Fitting a minibinder to a bacterial acyl-CoA thioesterase

A site made of strand, helix and loop poses a mixed chemical problem: a binder must cover greasy side chains while finding partners for the polar groups it takes out of water. Here the site belongs to a bacterial YbgC/FadM family acyl-CoA thioesterase, and the binder has 65 residues. All structures are modeled, and the effects on binding are estimates that no experiment has checked.

Target sequence: MHVYAVRIYYEDTDHSGVVYHANYLKYFERAREHLLGPDELVRLLKDQGVGFVVYKASLTFRAGATFGDVVEIRTDPRLVSDYRVAFTQNAHRQSDGELLVEGELDLVCVDANKQLVKLPASVTGQL

Starting binder: GPGAFKLQPGYTLKVTIILLPDGYLLIFRKPPDDAEDEDKETLKQEKFFAKDFDKVLRIFNEQMN

Folding the sequences together gives this model.
């Protein structure tokens, strides 16, 4: 399990003071990039034109986060096949441990022509 | 402010996003407006299509109001 912390700033919240729900897609993405290694992801893109795209994402919203909260994104990766990696990603408020958002995401790799390719060995080797 | 999303016990919104050859399918599942606590497990489902991910985010934000 990998942990990535996100501090909630005023810009992350709507007028009511809770985090925009769609922002969790961005927080989950950053958490995955930290888990996989941002330098490795840059190298894959630069050298091979290969990047990850979300094939399927299912999010369940339980509670909201507010300005000043620290949200922990807890991520567990799982190989599904040579082409697909799944992530369980859950958001918890750091101060009280409250479950805020549950996520199950399937990702695949595409090349520069948007064609599906196998997961790179550098990615599968670290899972 | 008043009328925005509030923290409530048992609140659940499920969103599924599926990549298609020509865009994305979004499936929203939430309790019906008139659901009682014992019926909150019965979720209303609405489906949307988006040509690109920017539109996914717009639909997502629209459905949260």
């Amino acid at each position: 399990m990998h942990v990535y912390a996100v501090r909630i700033y005023y810009e992350d919240t709507d007028h009511s003071g809770v985090v925009y729900h769609a922002n969790y897609l961005k927080y989950f993405e950053r958490a995955r990039e930290h888990l996989l290694g941002p330098d490795e992801l840059v190298r894959l893109l630069k050298d091979q034109g290969v990047g990850f795209v979300v094939y399927k994402a299912s999010l369940t919203f339980r509670a909201g986060a507010t300005f000043g909260d620290v949200v922990e994104i807890r991520t567990d990766p799982r190989l599904v096949s040579d082409y697909r990696v799944a992530f369980t990603q859950n958001a918890h408020r750091q101060s009280d441990g409250e479950l805020l958002v549950e996520g199950e995401l399937d990702l695949v790799c595409v090349d520069a022509n948007k064609q599906l390719v196998k997961l790179p060995a550098s990615v599968t080797g670290q899972l | 402010g008043p009328g925005a999303f509030k923290l409530q016990p048992g609140y659940t919104l499920k969103v599924t996003i599926i990549l298609l050859p020509d865009g994305y399918l979004l499936i929203f599942r939430k309790p019906p407006d008139d659901a009682e606590d014992e019926d909150k497990e019965t979720l209303k489902q609405e489906k949307f299509f988006a040509k690109d991910f920017d539109k996914v985010l717009r639909i997502f934000n629209e459905q949260m109001n």

Each round edits the parent sequence, meaning the best binder so far.

Problem 1. Binder Leu19, in the first strand, rests against target Tyr55 and pairs with its backbone. What does L19W do?

Solution. Predicted affinity holds steady, and the parent sequence stays. Tryptophan cannot be placed reliably, so its contacts offer no explanation.

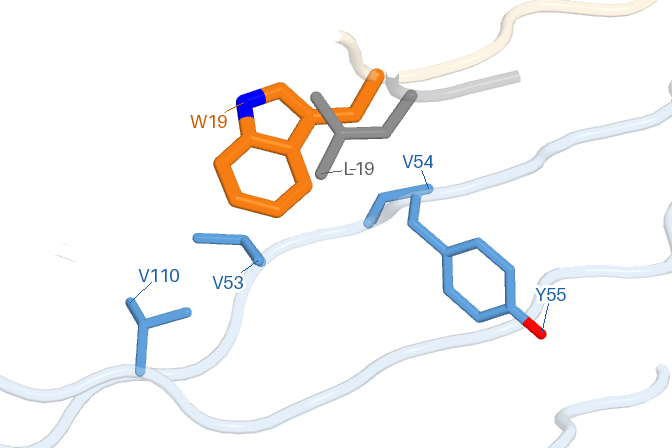
L19W beside target Val53, Val54, Tyr55 and Val110, with the old side chain gray, the new one orange and target residues blue. Here and below, any dashes link polar atoms that lie close in one sampled model; the discussion ignores those that don't recur across predictions.

Problem 2. In the same strand, binder Leu13 touches target Phe61 and hydrogen-bonds to it, backbone to backbone. How does L13V fare?

Solution. No change in affinity is expected, and the edit is set aside. Valine loses the packing but retains the backbone bond, which may matter more here.

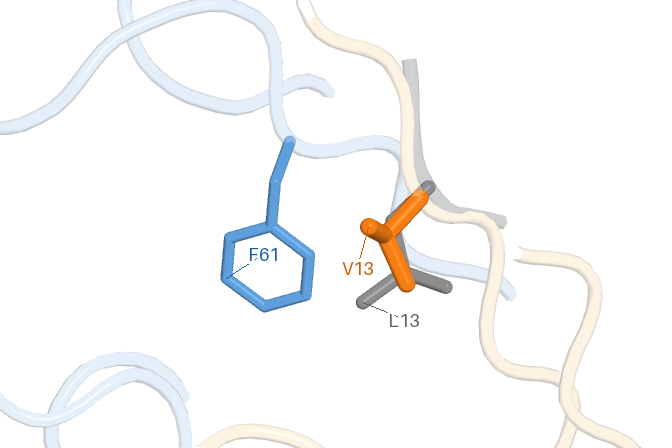
L13V beside target Phe61.

Problem 3. Binder Ile17 lies against target Leu25 and pairs with the backbone of target Ala57. What follows from I17Y in this strand?

Solution. Affinity is predicted to stay similar, so isoleucine remains. The tyrosine's placement is too uncertain to interpret.

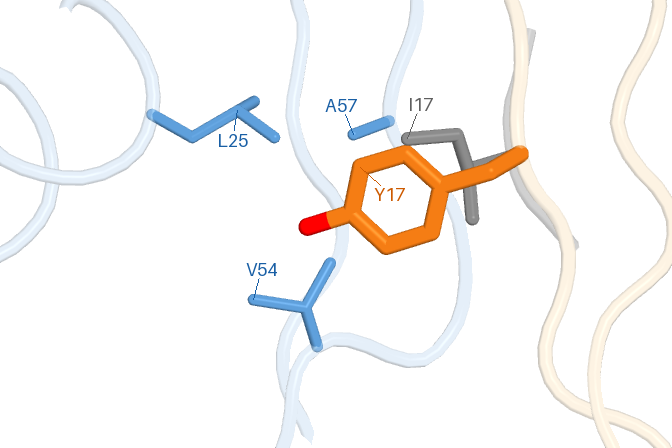
I17Y with target Leu25, Val54 and Ala57.

Problem 4. Phe60, in the binder's helix, contacts target His21, Ala22, Leu25 and Phe61. What does F60I do?

Solution. The edit is expected to enhance affinity greatly and enters the parent sequence. Isoleucine reaches only target His21 and Ala22, but binder Ile17 now packs against target Ala57, binder Leu57 meets target Leu25, and binder Asn61 hydrogen-bonds to the target's His21 backbone. A smaller side chain probably lets its neighbors settle closer.

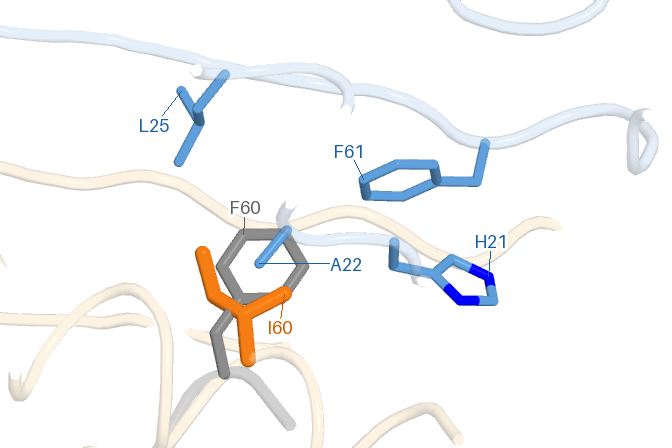
F60I among target His21, Ala22, Leu25 and Phe61.

Problem 5. Binder Phe5 reaches from a loop to target Val18. Does F5I matter?

Solution. Modeled affinity hardly moves, and phenylalanine stays. Isoleucine finds no lasting partner, suggesting that the old contact contributes little.

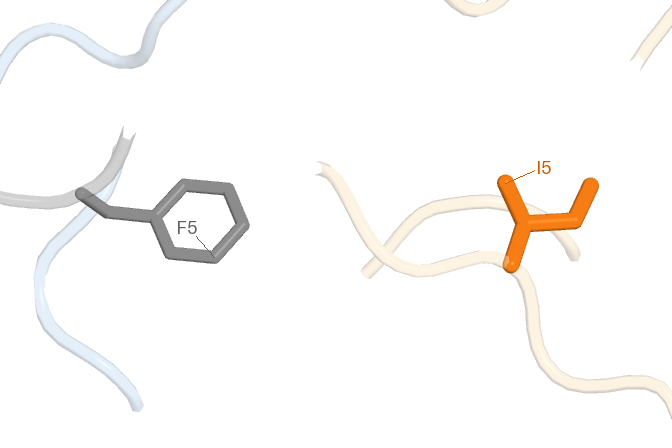
F5I, with the old binder overlaid on the new pose.

Problem 6. Binder strand residue Thr12 touches target Thr60. Binder helix residue Asn61 lies against target Tyr20 and Ala22 and hydrogen-bonds to the target backbone at His21 and Ala22. What comes of T12A with N61D?

Solution. The pair is expected to leave affinity about level and is not kept. Ala12 contacts target Arg62 instead, while the similarly shaped Asp61 reproduces asparagine's contacts.

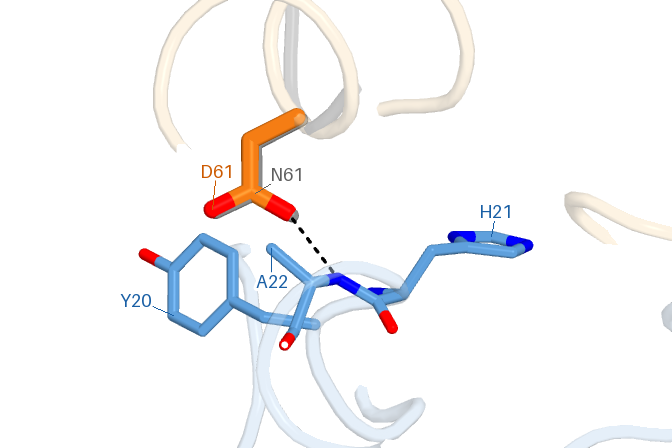
N61D beside target Tyr20, His21 and Ala22.

Problem 7. Binder loop residue Gly3 grazes target Thr66. What does G3N change?

Solution. Predicted affinity is much the same, so glycine remains. Asparagine only brushes target Gly17, probably too lightly to matter.

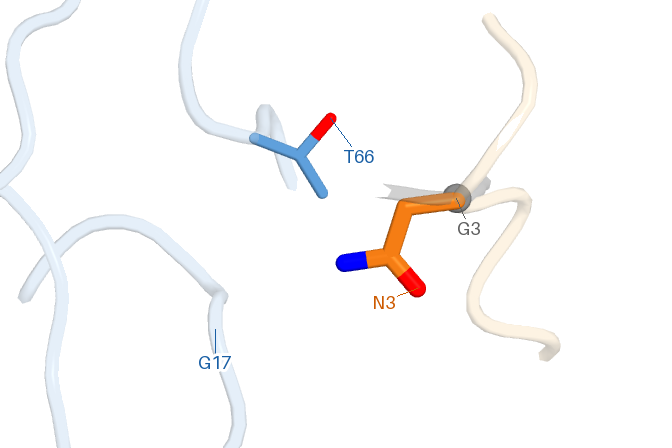
G3N with target Gly17 and Thr66.

Problem 8. Binder Thr12 contacts target Thr60, and binder Leu13 pairs with the backbone of target Phe61. How do T12A and L13V fare together?

Solution. They are expected to enhance affinity greatly, and both are carried forward. Ala12 meets target Arg62, Val13 keeps the backbone pairing, and binder Asn65 gains a hydrogen bond to the target's Val19 backbone. Trimming adjacent side chains may seat the binder better. Both edits appear earlier in neutral variants, so the credit goes to the combination.

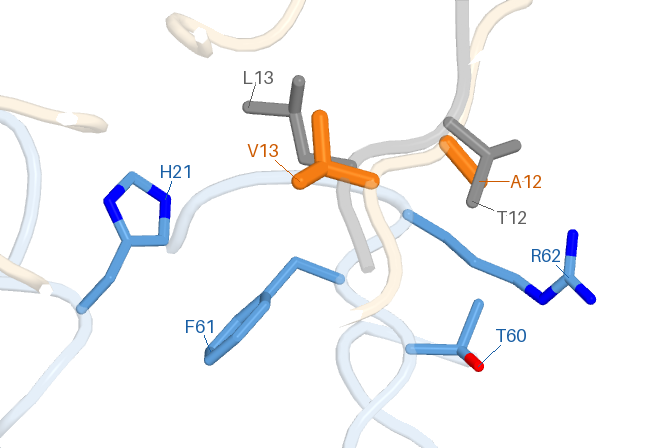
T12A and L13V with target His21, Thr60, Phe61 and Arg62.

Problem 9. Binder Asp33 sits in a loop without any persistent target contact. What does D33A do?

Solution. It is expected to reduce affinity and is dropped. Alanine has no stable partner either, so the contacts leave the loss unexplained.

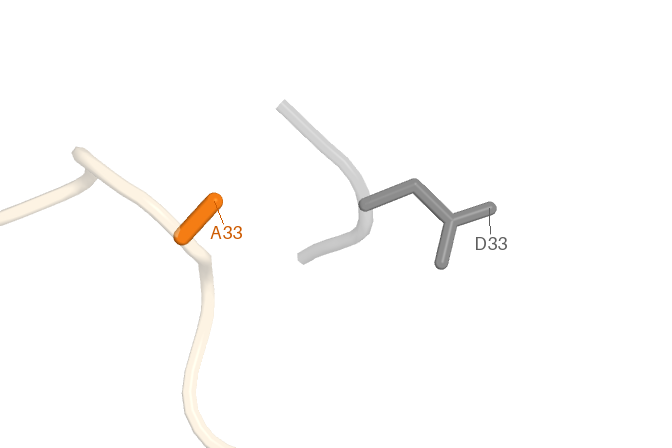
D33A, with the old binder superimposed on the new pose.

Problem 10. The binder's terminal Asn65 nestles against target Asp14, Tyr20 and His21. It hydrogen-bonds to target Asp14 and His21, and to the target backbone at Val19 and His21. What about N65D?

Solution. Reduced affinity is expected, so asparagine stays. Aspartate loses those contacts and puts a negative charge near target Asp14, although binder Thr16 gains contact with target Lys56. Repulsion and loss of the amide's hydrogen-bond donor are the likely causes.

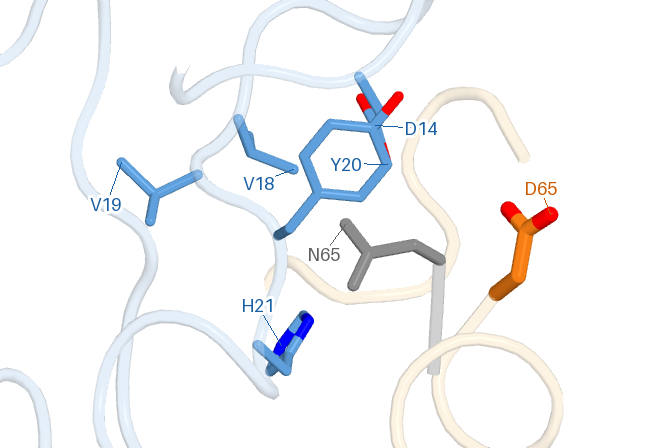
N65D among target Asp14, Val18, Val19, Tyr20 and His21.

Problem 11. Pro31, in the binder's second strand, has no regular contact with the target. How does P31A fare?

Solution. This edit is expected to enhance affinity and joins the parent sequence. Alanine also lacks a steady contact, but target Arg62 gains a hydrogen bond with the binder's Asp33 backbone and a salt bridge with binder Glu38. Removing proline's rigid ring may let the following loop approach.

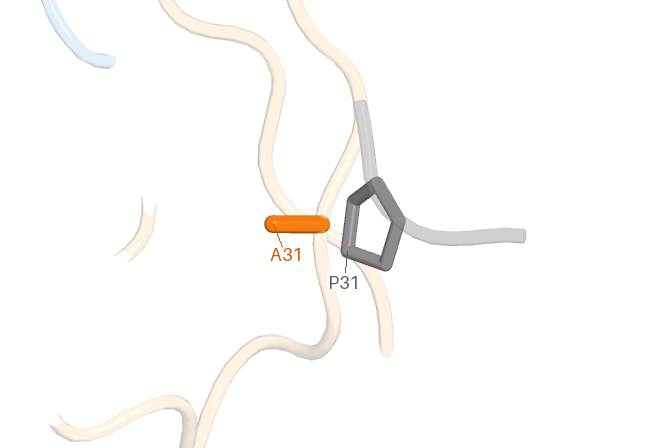
The binder around P31A.

Problem 12. Binder Asp33 bonds through its backbone to target Arg62, while Leu57 in the binder's helix covers target Ala22 and Leu25. What follows from D33A with L57A?

Solution. Affinity is predicted to be essentially unchanged, and neither is kept. Ala33 preserves the backbone bond, while Ala57 merely skims target Ala22. The lost packing may be inexpensive, or the edits may offset each other.

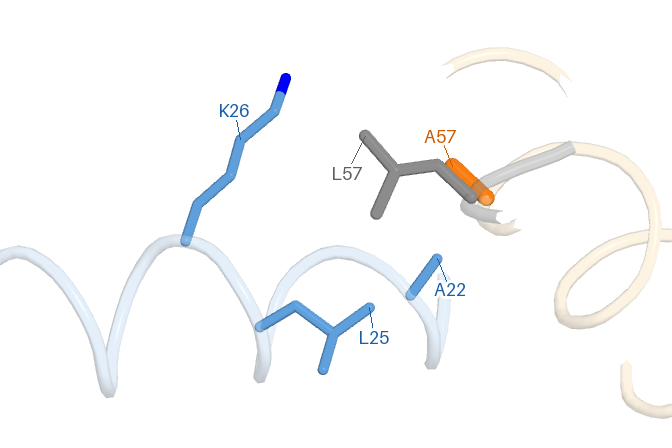
L57A beside target Ala22, Leu25 and Lys26.

Problem 13. Binder loop residues Asp33 and Glu38 hold target Arg62 through a backbone hydrogen bond and a salt bridge, respectively. What do D33A and E38I do together?

Solution. Enhanced affinity is expected, and the parent sequence takes both. Ala33 retains the backbone bond, and Ile38 trades the salt bridge for packing against target Thr60. Nonpolar contact may be worth more than the ion pair here, but neither edit is tested alone on this parent sequence.

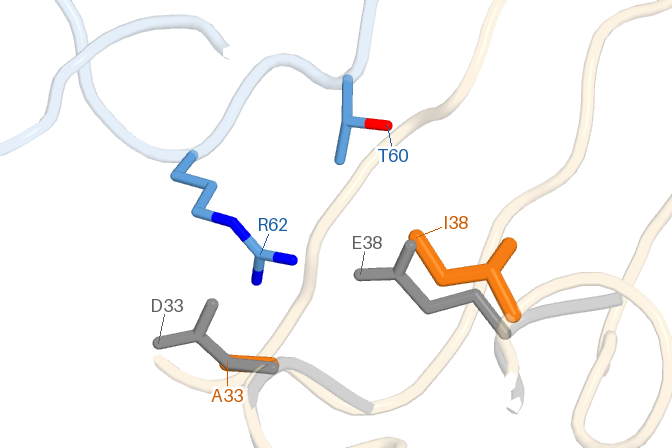
D33A and E38I with target Thr60 and Arg62.

Problem 14. Binder Val13 pairs with the backbone of target Phe61, and binder Ile60 touches target His21 and Ala22. How does V13F with I60M compare?

Solution. The pair is expected to reduce affinity and is discarded. Phe13 keeps the backbone pairing, and Met60 reaches target Ala22, Leu25 and Phe61. Binder Asn65 gains packing against target His21, but binder Asn61 loses its bond to that residue's backbone and its contact with target Ala22. The longer side chains may displace the helix, though their effects cannot be separated.

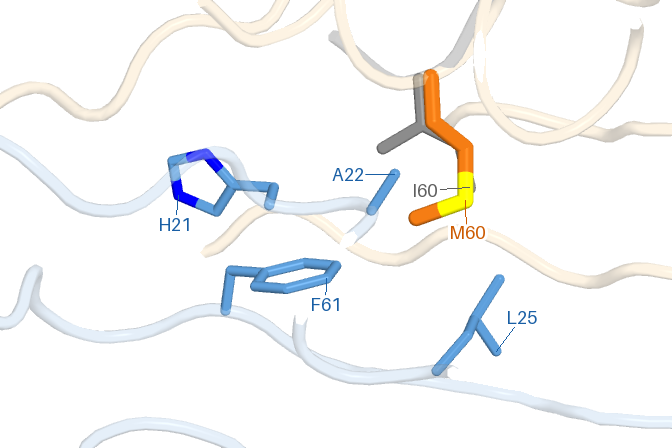
I60M among target His21, Ala22, Leu25 and Phe61.

Problem 15. Binder Leu19 packs and pairs with target Tyr55, and binder helix residue Phe53 touches target Leu25. What comes of L19R with F53N?

Solution. Little difference in affinity is predicted, so the parent sequence stands. Arg19 maintains both interactions with target Tyr55, plausibly packing through its hydrocarbon stem, while Asn53 makes no lasting contact.

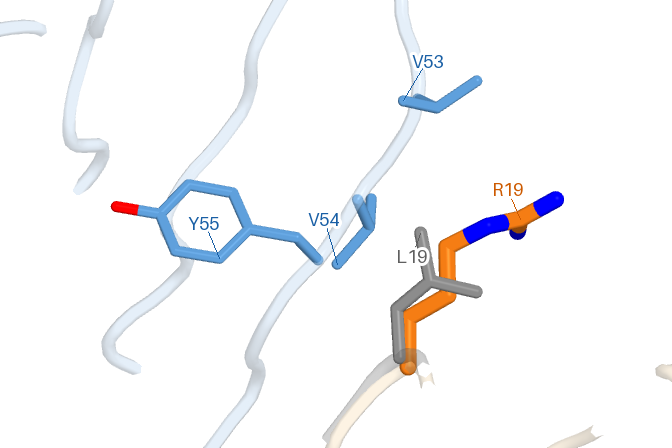
L19R beside target Val53, Val54 and Tyr55.

Problem 16. Binder Leu57 rests on target Ala22 and Leu25. What does L57R do?

Solution. Expected affinity stays about level, and leucine remains. Arginine lies along target Ala22 and Lys26, where packing may offset the closeness of two positive charges.

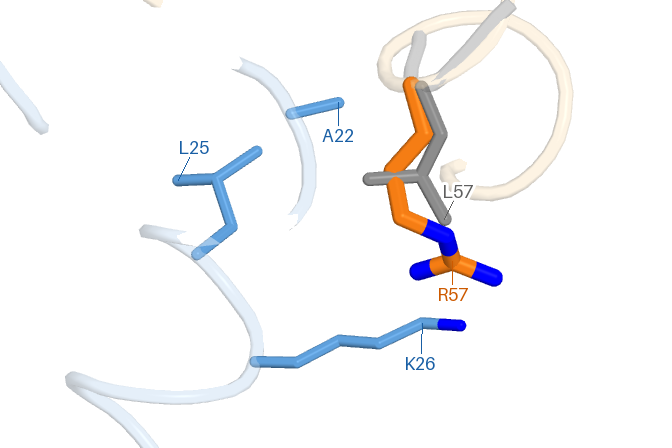
L57R with target Ala22, Leu25 and Lys26.

The best design carries T12A, L13V, P31A, D33A, E38I and F60I. Its interface is modeled with confidence, and its predicted affinity is far above that of the starting binder.

Final binder: GPGAFKLQPGYAVKVTIILLPDGYLLIFRKAPADAEDIDKETLKQEKFFAKDFDKVLRIINEQMN

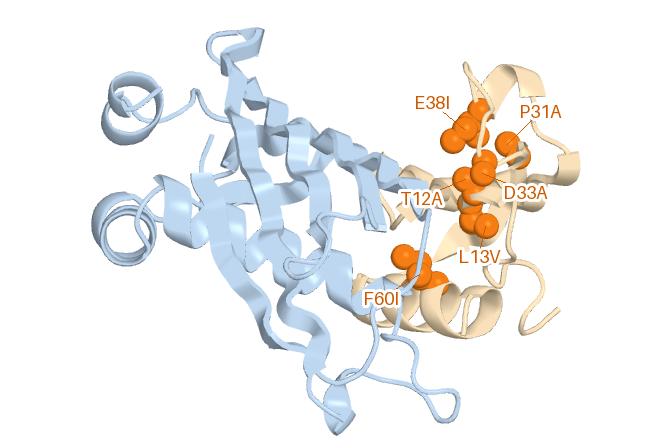
The final complex, with the target pale blue, the binder pale orange and side chains that differ from the start as orange spheres.

The predictions favor a binder strand whose positions 13, 15, 17 and 19 pair with the target backbone at Phe61, Leu59, Ala57 and Tyr55. They prefer small side chains together at binder positions 12 and 13, while position 19 tolerates variety. In the binder's helix, compact, branched Ile60 suits target His21 and Ala22, and asparagine or aspartate at 61 bonds to their backbone. Binder Phe53 and Leu57 cover target Leu25 but appear replaceable.

The models also favor a neutral amide at binder position 65, alanine at 31, and the combination of binder Ala33 and Ile38 facing target Arg62 and Thr60. They argue against a negative charge beside target Asp14, phenylalanine at binder position 60, and longer side chains at binder positions 13 and 60 together.